A nanobody against an anti-sigma factor antagonist

The target is an anti-sigma factor antagonist from Calditrichota: MREKTVHFVENQKGDVTILSVKGNLAHKEDMDKLNSYVMSVVEKNGPKIILDLKNVSMISSLGIGGIIRAMRLVREKKGDVKLTSVNASVRKVFDITKLNEIIEIHNSSESALEAFALNGPTGG

The starting binder is a nanobody, numbered sequentially along its chain: QVQLVESGGGLVQAGGSLRLSCAASGFTGDPAKMAWYRQAPGKEREWVAAIYIRLGETKYADSVKGRFTISRDNAKNTVYLQMNSLKPEDTAVYYCYVAQQGHYWGQGTQVTVSA

Structure prediction before any mutation:
Amino acid sequence: MREKTVHFVENQKGDVTILSVKGNLAHKEDMDKLNSYVMSVVEKNGPKIILDLKNVSMISSLGIGGIIRAMRLVREKKGDVKLTSVNASVRKVFDITKLNEIIEIHNSSESALEAFALNGPTGG
Amino acid sequence: QVQLVESGGGLVQAGGSLRLSCAASGFTGDPAKMAWYRQAPGKEREWVAAIYIRLGETKYADSVKGRFTISRDNAKNTVYLQMNSLKPEDTAVYYCYVAQQGHYWGQGTQVTVSA
Repeated sequence: MREKTVHFVENQKGDVTILSVKGNLAHKEDMDKLNSYVMSVVEKNGPKIILDLKNVSMISSLGIGGIIRAMRLVREKKGDVKLTSVNASVRKVFDITKLNEIIEIHNSSESALEAFALNGPTGG
Repeated sequence: QVQLVESGGGLVQAGGSLRLSCAASGFTGDPAKMAWYRQAPGKEREWVAAIYIRLGETKYADSVKGRFTISRDNAKNTVYLQMNSLKPEDTAVYYCYVAQQGHYWGQGTQVTVSA
């Protein structure tokens, strides 16, 4: 009984894939879609992922777990997941759950792209 | 206001040791990751080591594995780089770095390893 189905818009910048998340990360099905999509992108484009959360108004505790799972899977493939464009209400959830202390959160995709451009442990 | 301050650099003979410190302030909570980079004269800045602060995982560039150890103070305000078995090729300015909402670099601390 979901008002909107989560989906993803993909934009490739060099070896980094920007995934714009459209809809909420509230239910198990949302997380299954996220993780499946992320792994397909890793296989075809490489393991440097930006999740653009500009259009995400709500994330449940299950959604937080899904983001962490995606991050761990990508890091196993020698890459990383970085988050951008988090609104105030979602930011409060990140602060309470300490997600901001586990995953890099950037104000913009440009900042996240610059962070990936540095040679480092997230696959360079 | 975010600030990173490195200390502990100096001159040491090959085979010696140094311990670098990076004091971080102005962050709301721990950053996800802190890293050390270095820049030798005429070279591009290169990554050396990283620690995921809350997760505790550490990672190292191949050139320093087994010789360098990154760690943190339990009080969560300082990260260290213990550098053992130093070689002349380790000579560089060492920088502390955090990427969180922006890009933050310390001022750098010079490490010079004489033959």

Every structure and every verdict on binding here comes from computation, not from experiment.

1. We begin with two swaps in the binder, Asp30 to Lys in CDR1 and His103 to Glu in CDR3. Predicted binding is far weaker than for the starting design, our reference. Asp30 sits against the target's Glu101, while His103 hydrogen-bonds to the target's Ser111 and Glu114. The variant cannot be placed with confidence. A new glutamate beside Glu114 could be repelled, but we cannot separate the effects of the two swaps.

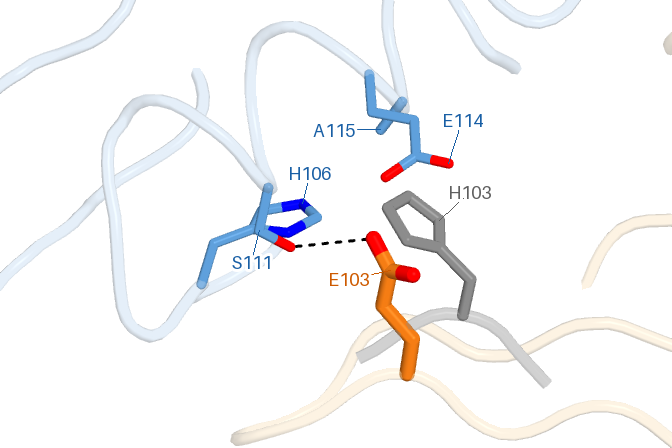
His103 to Glu, with the old side chain in gray, the new one in orange, and the target's His106, Ser111, Glu114 and Ala115 in blue. In every panel, a dashed line is a polar contact in that particular model; the description keeps to bonds found in a majority of the models.

2. Next come Ala32 to Ser and Lys33 to Asp, both in CDR1. This design ranks far worse, with no reliable binding mode. In the reference, Ala32 rests on the target's Glu101, Ile102 and Ile103, and Lys33 forms a salt bridge with its Glu104. Serine brings a hydroxyl to a partly nonpolar spot, and aspartate reverses the charge facing Glu104. Either could be responsible.

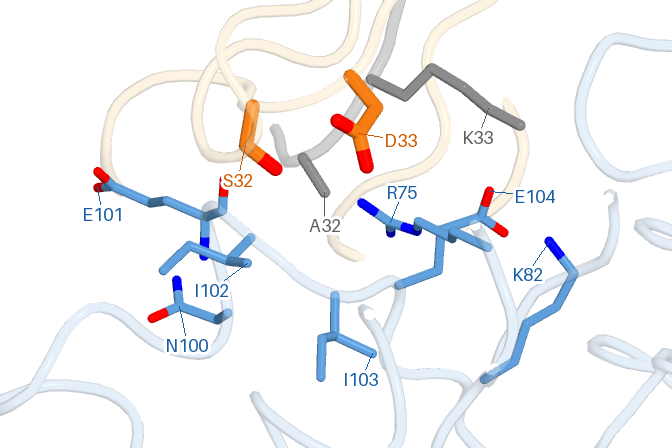
Ala32 to Ser and Lys33 to Asp, laid onto the reference pose, with target residues including Lys82 and Glu101 through Glu104.

3. Now we pair Pro31 to Phe in CDR1 with Tyr52 to Leu in CDR2. Computed binding drops sharply. Pro31 only grazes the target's Glu101, whereas Tyr52 lies against its Arg75, where an aromatic ring can interact favorably with the positive charge. The variant's position is uncertain, so the cause could be the lost ring, a disturbed CDR1, or both.

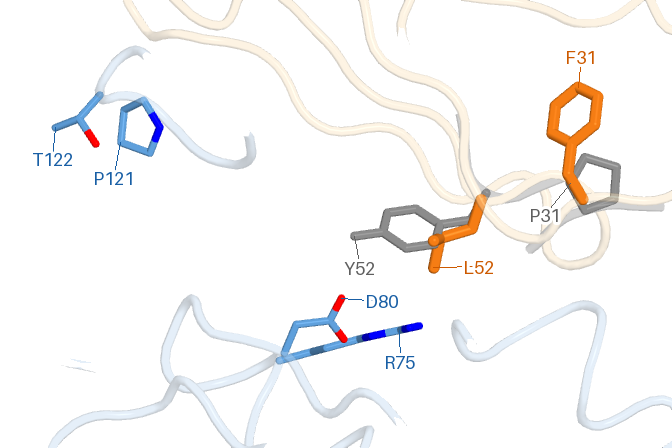
Tyr52 to Leu and Pro31 to Phe, shown with the target's Arg75, Asp80, Pro121 and Thr122.

4. Here the swap is Ala32 to Pro, in CDR1. Predicted affinity is much higher, and this becomes the reference. Proline keeps alanine's contacts with the target's Glu101, Ile102 and Ile103 and adds Glu104. Over in CDR3, the binder's Gln100 now meets Glu104 too, and hydrogen-bonds to the backbone of the target's Ile103 and Ile105. Proline is compact and restricts its own backbone, so it plausibly settles CDR1 in a way that lets both loops grip this stretch.

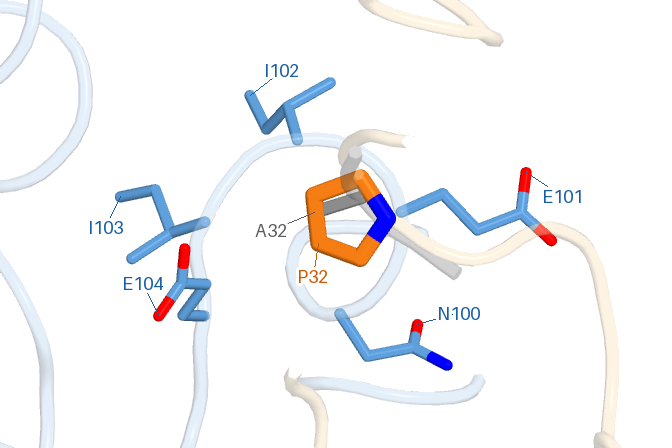
Ala32 to Pro, beside the target's Asn100 through Glu104.

5. With Pro32 in place, we change Arg54 to Ala in CDR2. The design ranks worse. Arginine reaches the target's Lys98 and Ile102 and makes a salt bridge with Glu101; alanine only touches Glu101. The binder's Gln100 also loses its hydrogen bond to the target's Ile103 and its packing against Glu104 and Ile105. A methyl group seems too short to cover this patch, though this design alone cannot tell us which lost contact matters.

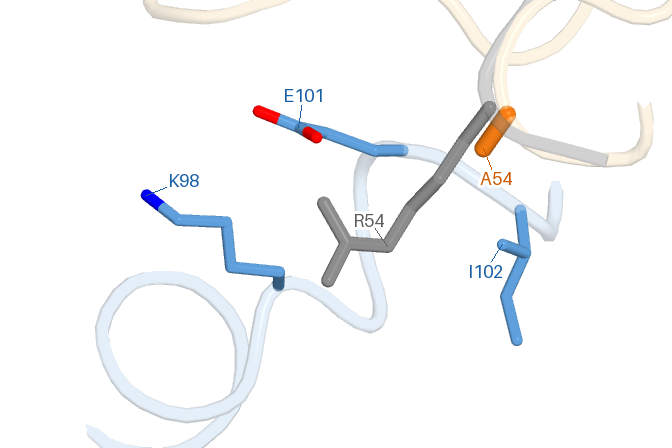
Arg54 to Ala, with the target's Lys98, Glu101 and Ile102.

6. We turn to CDR3 and swap Ala99 to Lys. Predicted binding is much weaker. Ala99 just brushes the target's Glu104 and His106, and you might expect a lysine to pair with that glutamate. Yet the complex no longer takes a dependable arrangement. The contacts do not explain why; perhaps there is no room for a long, charged side chain.

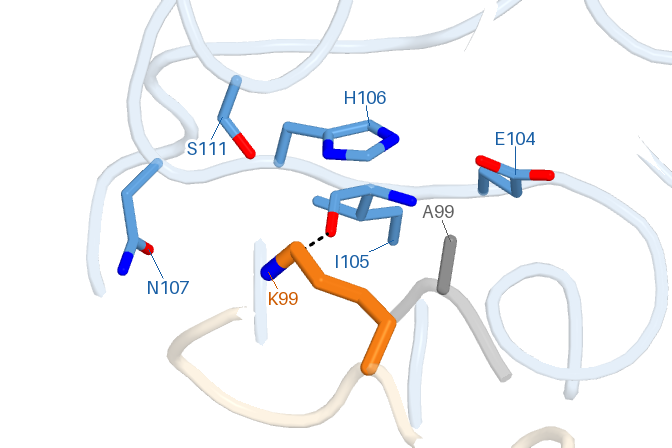
Ala99 to Lys, near the target's Glu104 through Asn107 and Ser111.

7. In CDR2, we take Tyr52 to Gly. The swap is expected to hurt badly, and it leaves the binder's placement in doubt. Tyrosine offers a broad surface to the target's Arg75. Glycine has no side chain to offer and also loosens the backbone. Since this swap comes alone, it suggests that position 52 needs a substantial residue.

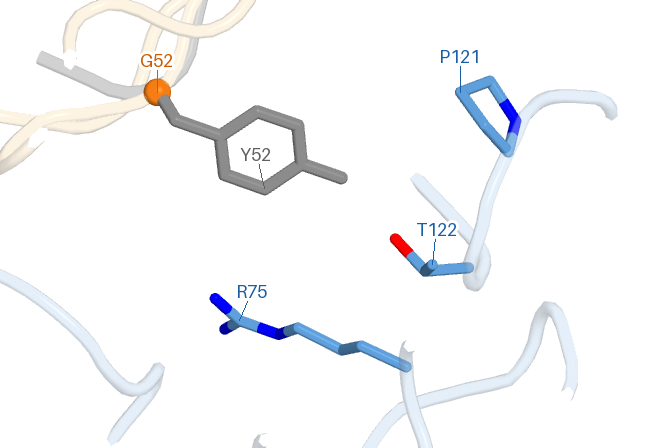
Tyr52 to Gly, laid onto the reference pose, with the target's Arg75, Pro121 and Thr122.

8. At the same position, we try Tyr52 to Arg. Computed binding goes up, and we carry the swap forward as the new reference. Arginine still lies against the target's Arg75 despite the like charges; the flat ends of two arginines can stack. It also forms a salt bridge with the target's Asp80, which probably offsets the repulsion. Elsewhere, the binder's Thr28 gains a backbone hydrogen bond to the target's Asn100.

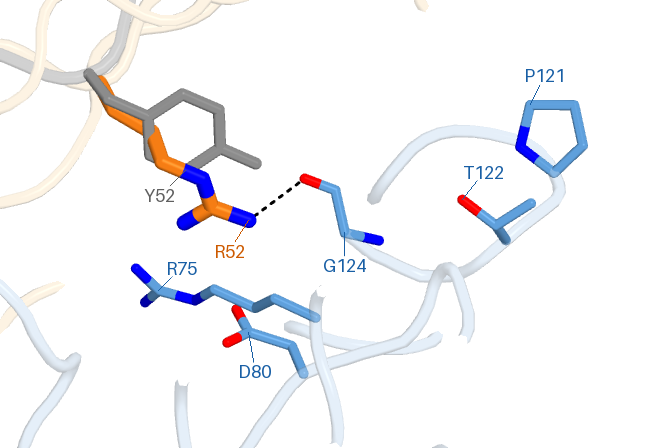
Tyr52 to Arg, with target residues including Arg75 and Asp80.

9. This design combines Asp30 to Arg in CDR1 with Gln101 to Tyr in CDR3. Predicted binding is stronger, so both swaps enter the reference. Arg30 keeps the backbone hydrogen bond to the target's Glu101 and turns a like-charge pairing into a salt bridge. Tyr101 preserves glutamine's hydrogen bonds to the target's Arg91 and the backbone of Ile105, and adds packing against both. Hydrogen bonds to the target's Asn107 and, from the binder's His103, to Glu114 are lost. Both swaps make chemical sense, and we cannot credit either alone.

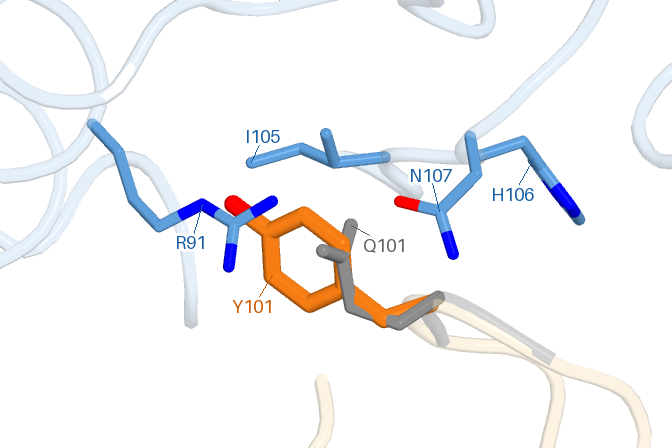
Gln101 to Tyr, with the target's Arg91, Ile105, His106 and Asn107.

10. Staying in CDR3, we swap Tyr101 to Leu. Predicted affinity is about the same, and the reference keeps its tyrosine. Leucine still packs against the target's Arg91 and Ile105 and retains the backbone pairing with Ile105. The hydrogen bond to Arg91 disappears, as does the one from the binder's Gln100 to the target's Ile103. Nonpolar bulk appears to be enough here, without a ring or hydroxyl.

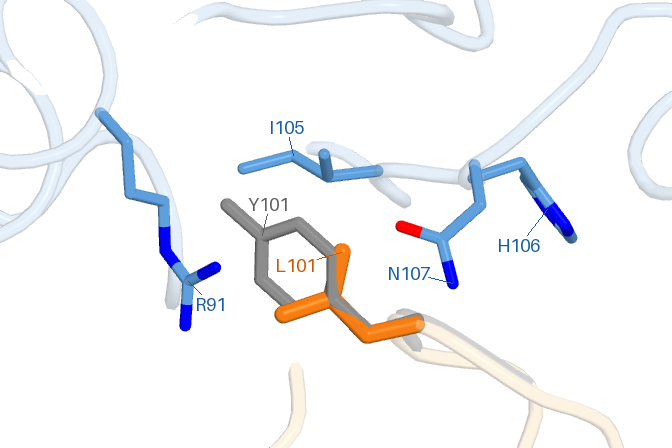
Tyr101 to Leu, beside the target's Arg91 and Ile105 through Asn107.

11. Back in CDR1, we change Pro32 to Arg. It ranks far worse than the reference. Arginine keeps proline's contacts and gains a salt bridge to the target's Glu104 and a hydrogen bond to Gly124, but it also approaches the positive Arg75. Meanwhile, the binder's Lys33 loses its own bridge to Glu104, and Arg52 lets go of both Arg75 and Asp80. The newcomer seems to make its contacts at its neighbors' expense, while giving up proline's rigidity.

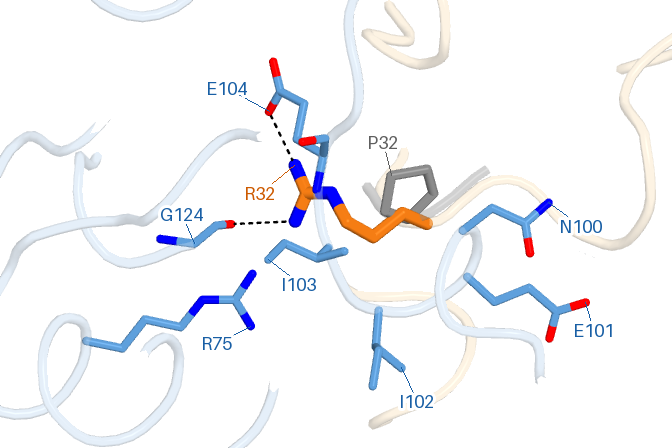
Pro32 to Arg, with target residues including Arg75, Glu104 and Gly124.

12. Now take the binder's Gln100 to Tyr, in CDR3. Computed binding goes down. Glutamine hydrogen-bonds to the target's backbone at Asn100, Ile103 and Ile105, and packs against Glu104 and Ile105. Tyrosine makes only glancing contact with Asn100 and Ile105, and the binder's Thr28 loses its bond to Asn100. Gains elsewhere do not compensate. A slim amide that both donates and accepts hydrogen bonds likely suits exposed backbone better than a bulky ring does.

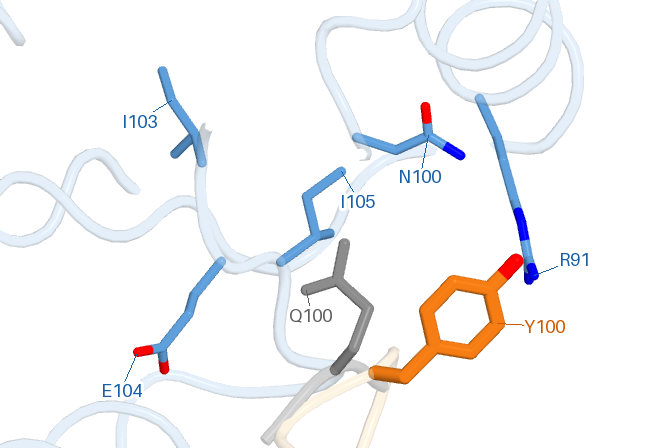
Gln100 to Tyr, with the target's Arg91, Asn100 and Ile103 through Ile105.

13. The next swap is Pro32 to Ile, in CDR1. Predicted affinity is far lower. Isoleucine touches the same target residues as proline, Ile102 through Glu104, plus Glu101. But the binder's Gln100 loses its packing on Glu104 and its hydrogen bonds to Ile103 and Ile105, the very contacts that arrived with proline. So nonpolar character is not sufficient. Taking alanine, arginine and isoleucine together, proline's advantage probably lies in its compact shape and constrained backbone.

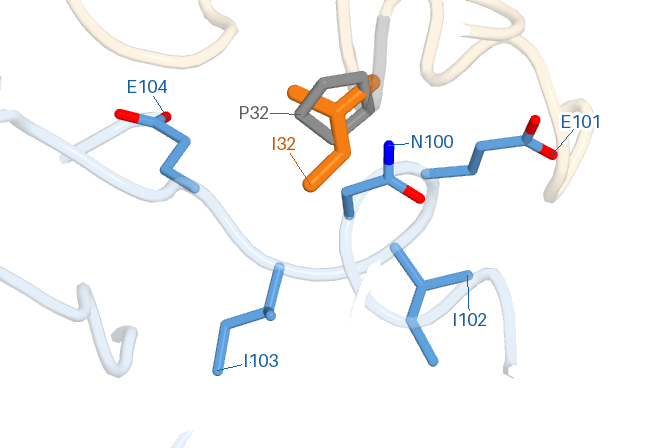
Pro32 to Ile, alongside the target's Asn100 through Glu104.

14. Also in CDR1, we swap Arg30 to Gln. The ranking is essentially unchanged, and the reference stands. Glutamine gives up the salt bridge to the target's Glu101, while keeping the packing and the backbone hydrogen bond. That salt bridge evidently contributes little, perhaps because water competes for the charges.

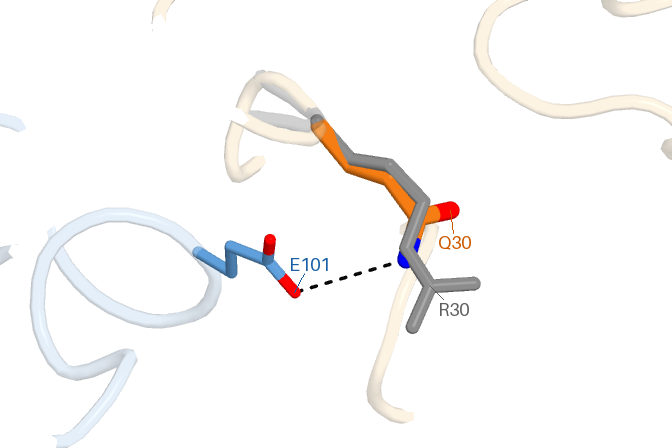
Arg30 to Gln, next to the target's Glu101.

15. We then take Arg30 to Gly. Computed binding holds roughly steady, and Arg30 stays in the reference. Now the packing against the target's Glu101 is gone as well, leaving just the backbone hydrogen bond. The side chain looks dispensable. The gain in design 9 may therefore owe more to Tyr101, or to removing the negative Asp30, than to arginine itself.

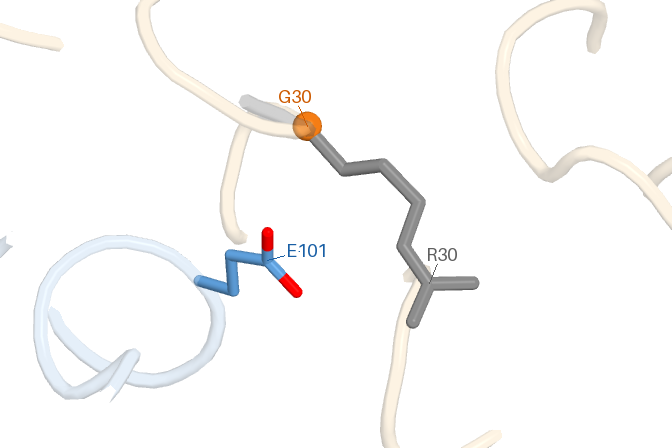
Arg30 to Gly, with the target's Glu101.

16. In CDR2, we change Arg54 to Met. Predicted binding is about as strong as before, so the reference is retained. Methionine loses the salt bridge to the target's Glu101 and the contact with Lys98, but packs against Glu101 and Ile102. The binder's Arg52 also picks up a hydrogen bond to the target's Gly124. Recall that alanine falls short of Ile102 and ranks worse: length and packing seem to matter more here than charge.

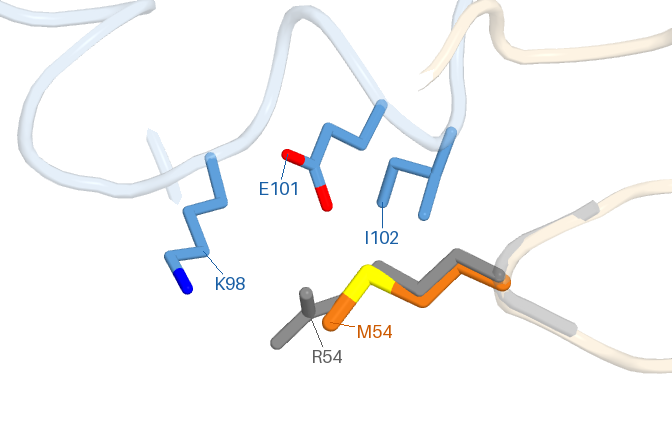
Arg54 to Met, with the target's Lys98, Glu101 and Ile102.

The best overall is design 9, carrying Asp30 to Arg, Ala32 to Pro, Tyr52 to Arg and Gln101 to Tyr. It ranks far better than the start, and its interface is predicted with confidence.

Its sequence is: QVQLVESGGGLVQAGGSLRLSCAASGFTGRPPKMAWYRQAPGKEREWVAAIRIRLGETKYADSVKGRFTISRDNAKNTVYLQMNSLKPEDTAVYYCYVAQYGHYWGQGTQVTVSA

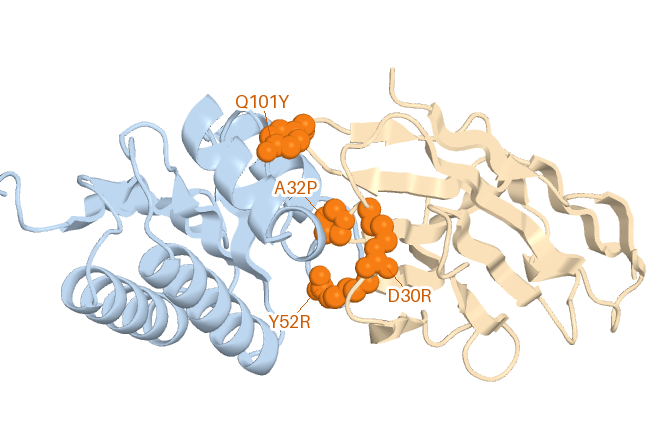
The final complex, with the target in pale blue, the binder in pale orange, and the side chains that differ from the start as orange spheres.

So what does this target want? The predictions favor a close fit along its stretch from Asn100 to Ile105. On the binder, that means a compact, rigid proline at 32 and a glutamine at 100 to hydrogen-bond with the target's backbone. They favor a long side chain at 54, arginine or methionine, to reach the target's Ile102, and tyrosine or leucine at 101 to cover its Arg91 and Ile105. At 52, they prefer arginine, which lies against the target's Arg75 and pairs with Asp80. Position 30 tolerates arginine, glutamine or glycine, all of which keep the backbone bond.

Other binder contacts persist without having been tested alone: Lys33 with the target's Glu104, Leu55 with Ile102, His103 with the helix around Ser111, and the framework's Tyr37 and Trp105, along with Tyr97, against Leu118.

The predictions argue against larger residues at binder position 32, lysine at 99, tyrosine at 100, and stripping down the side chains at 52 or 54. Acids at 33 and 103 are suspect too, though each appears only alongside another swap. And before you count a new contact as a gain, check what it displaces.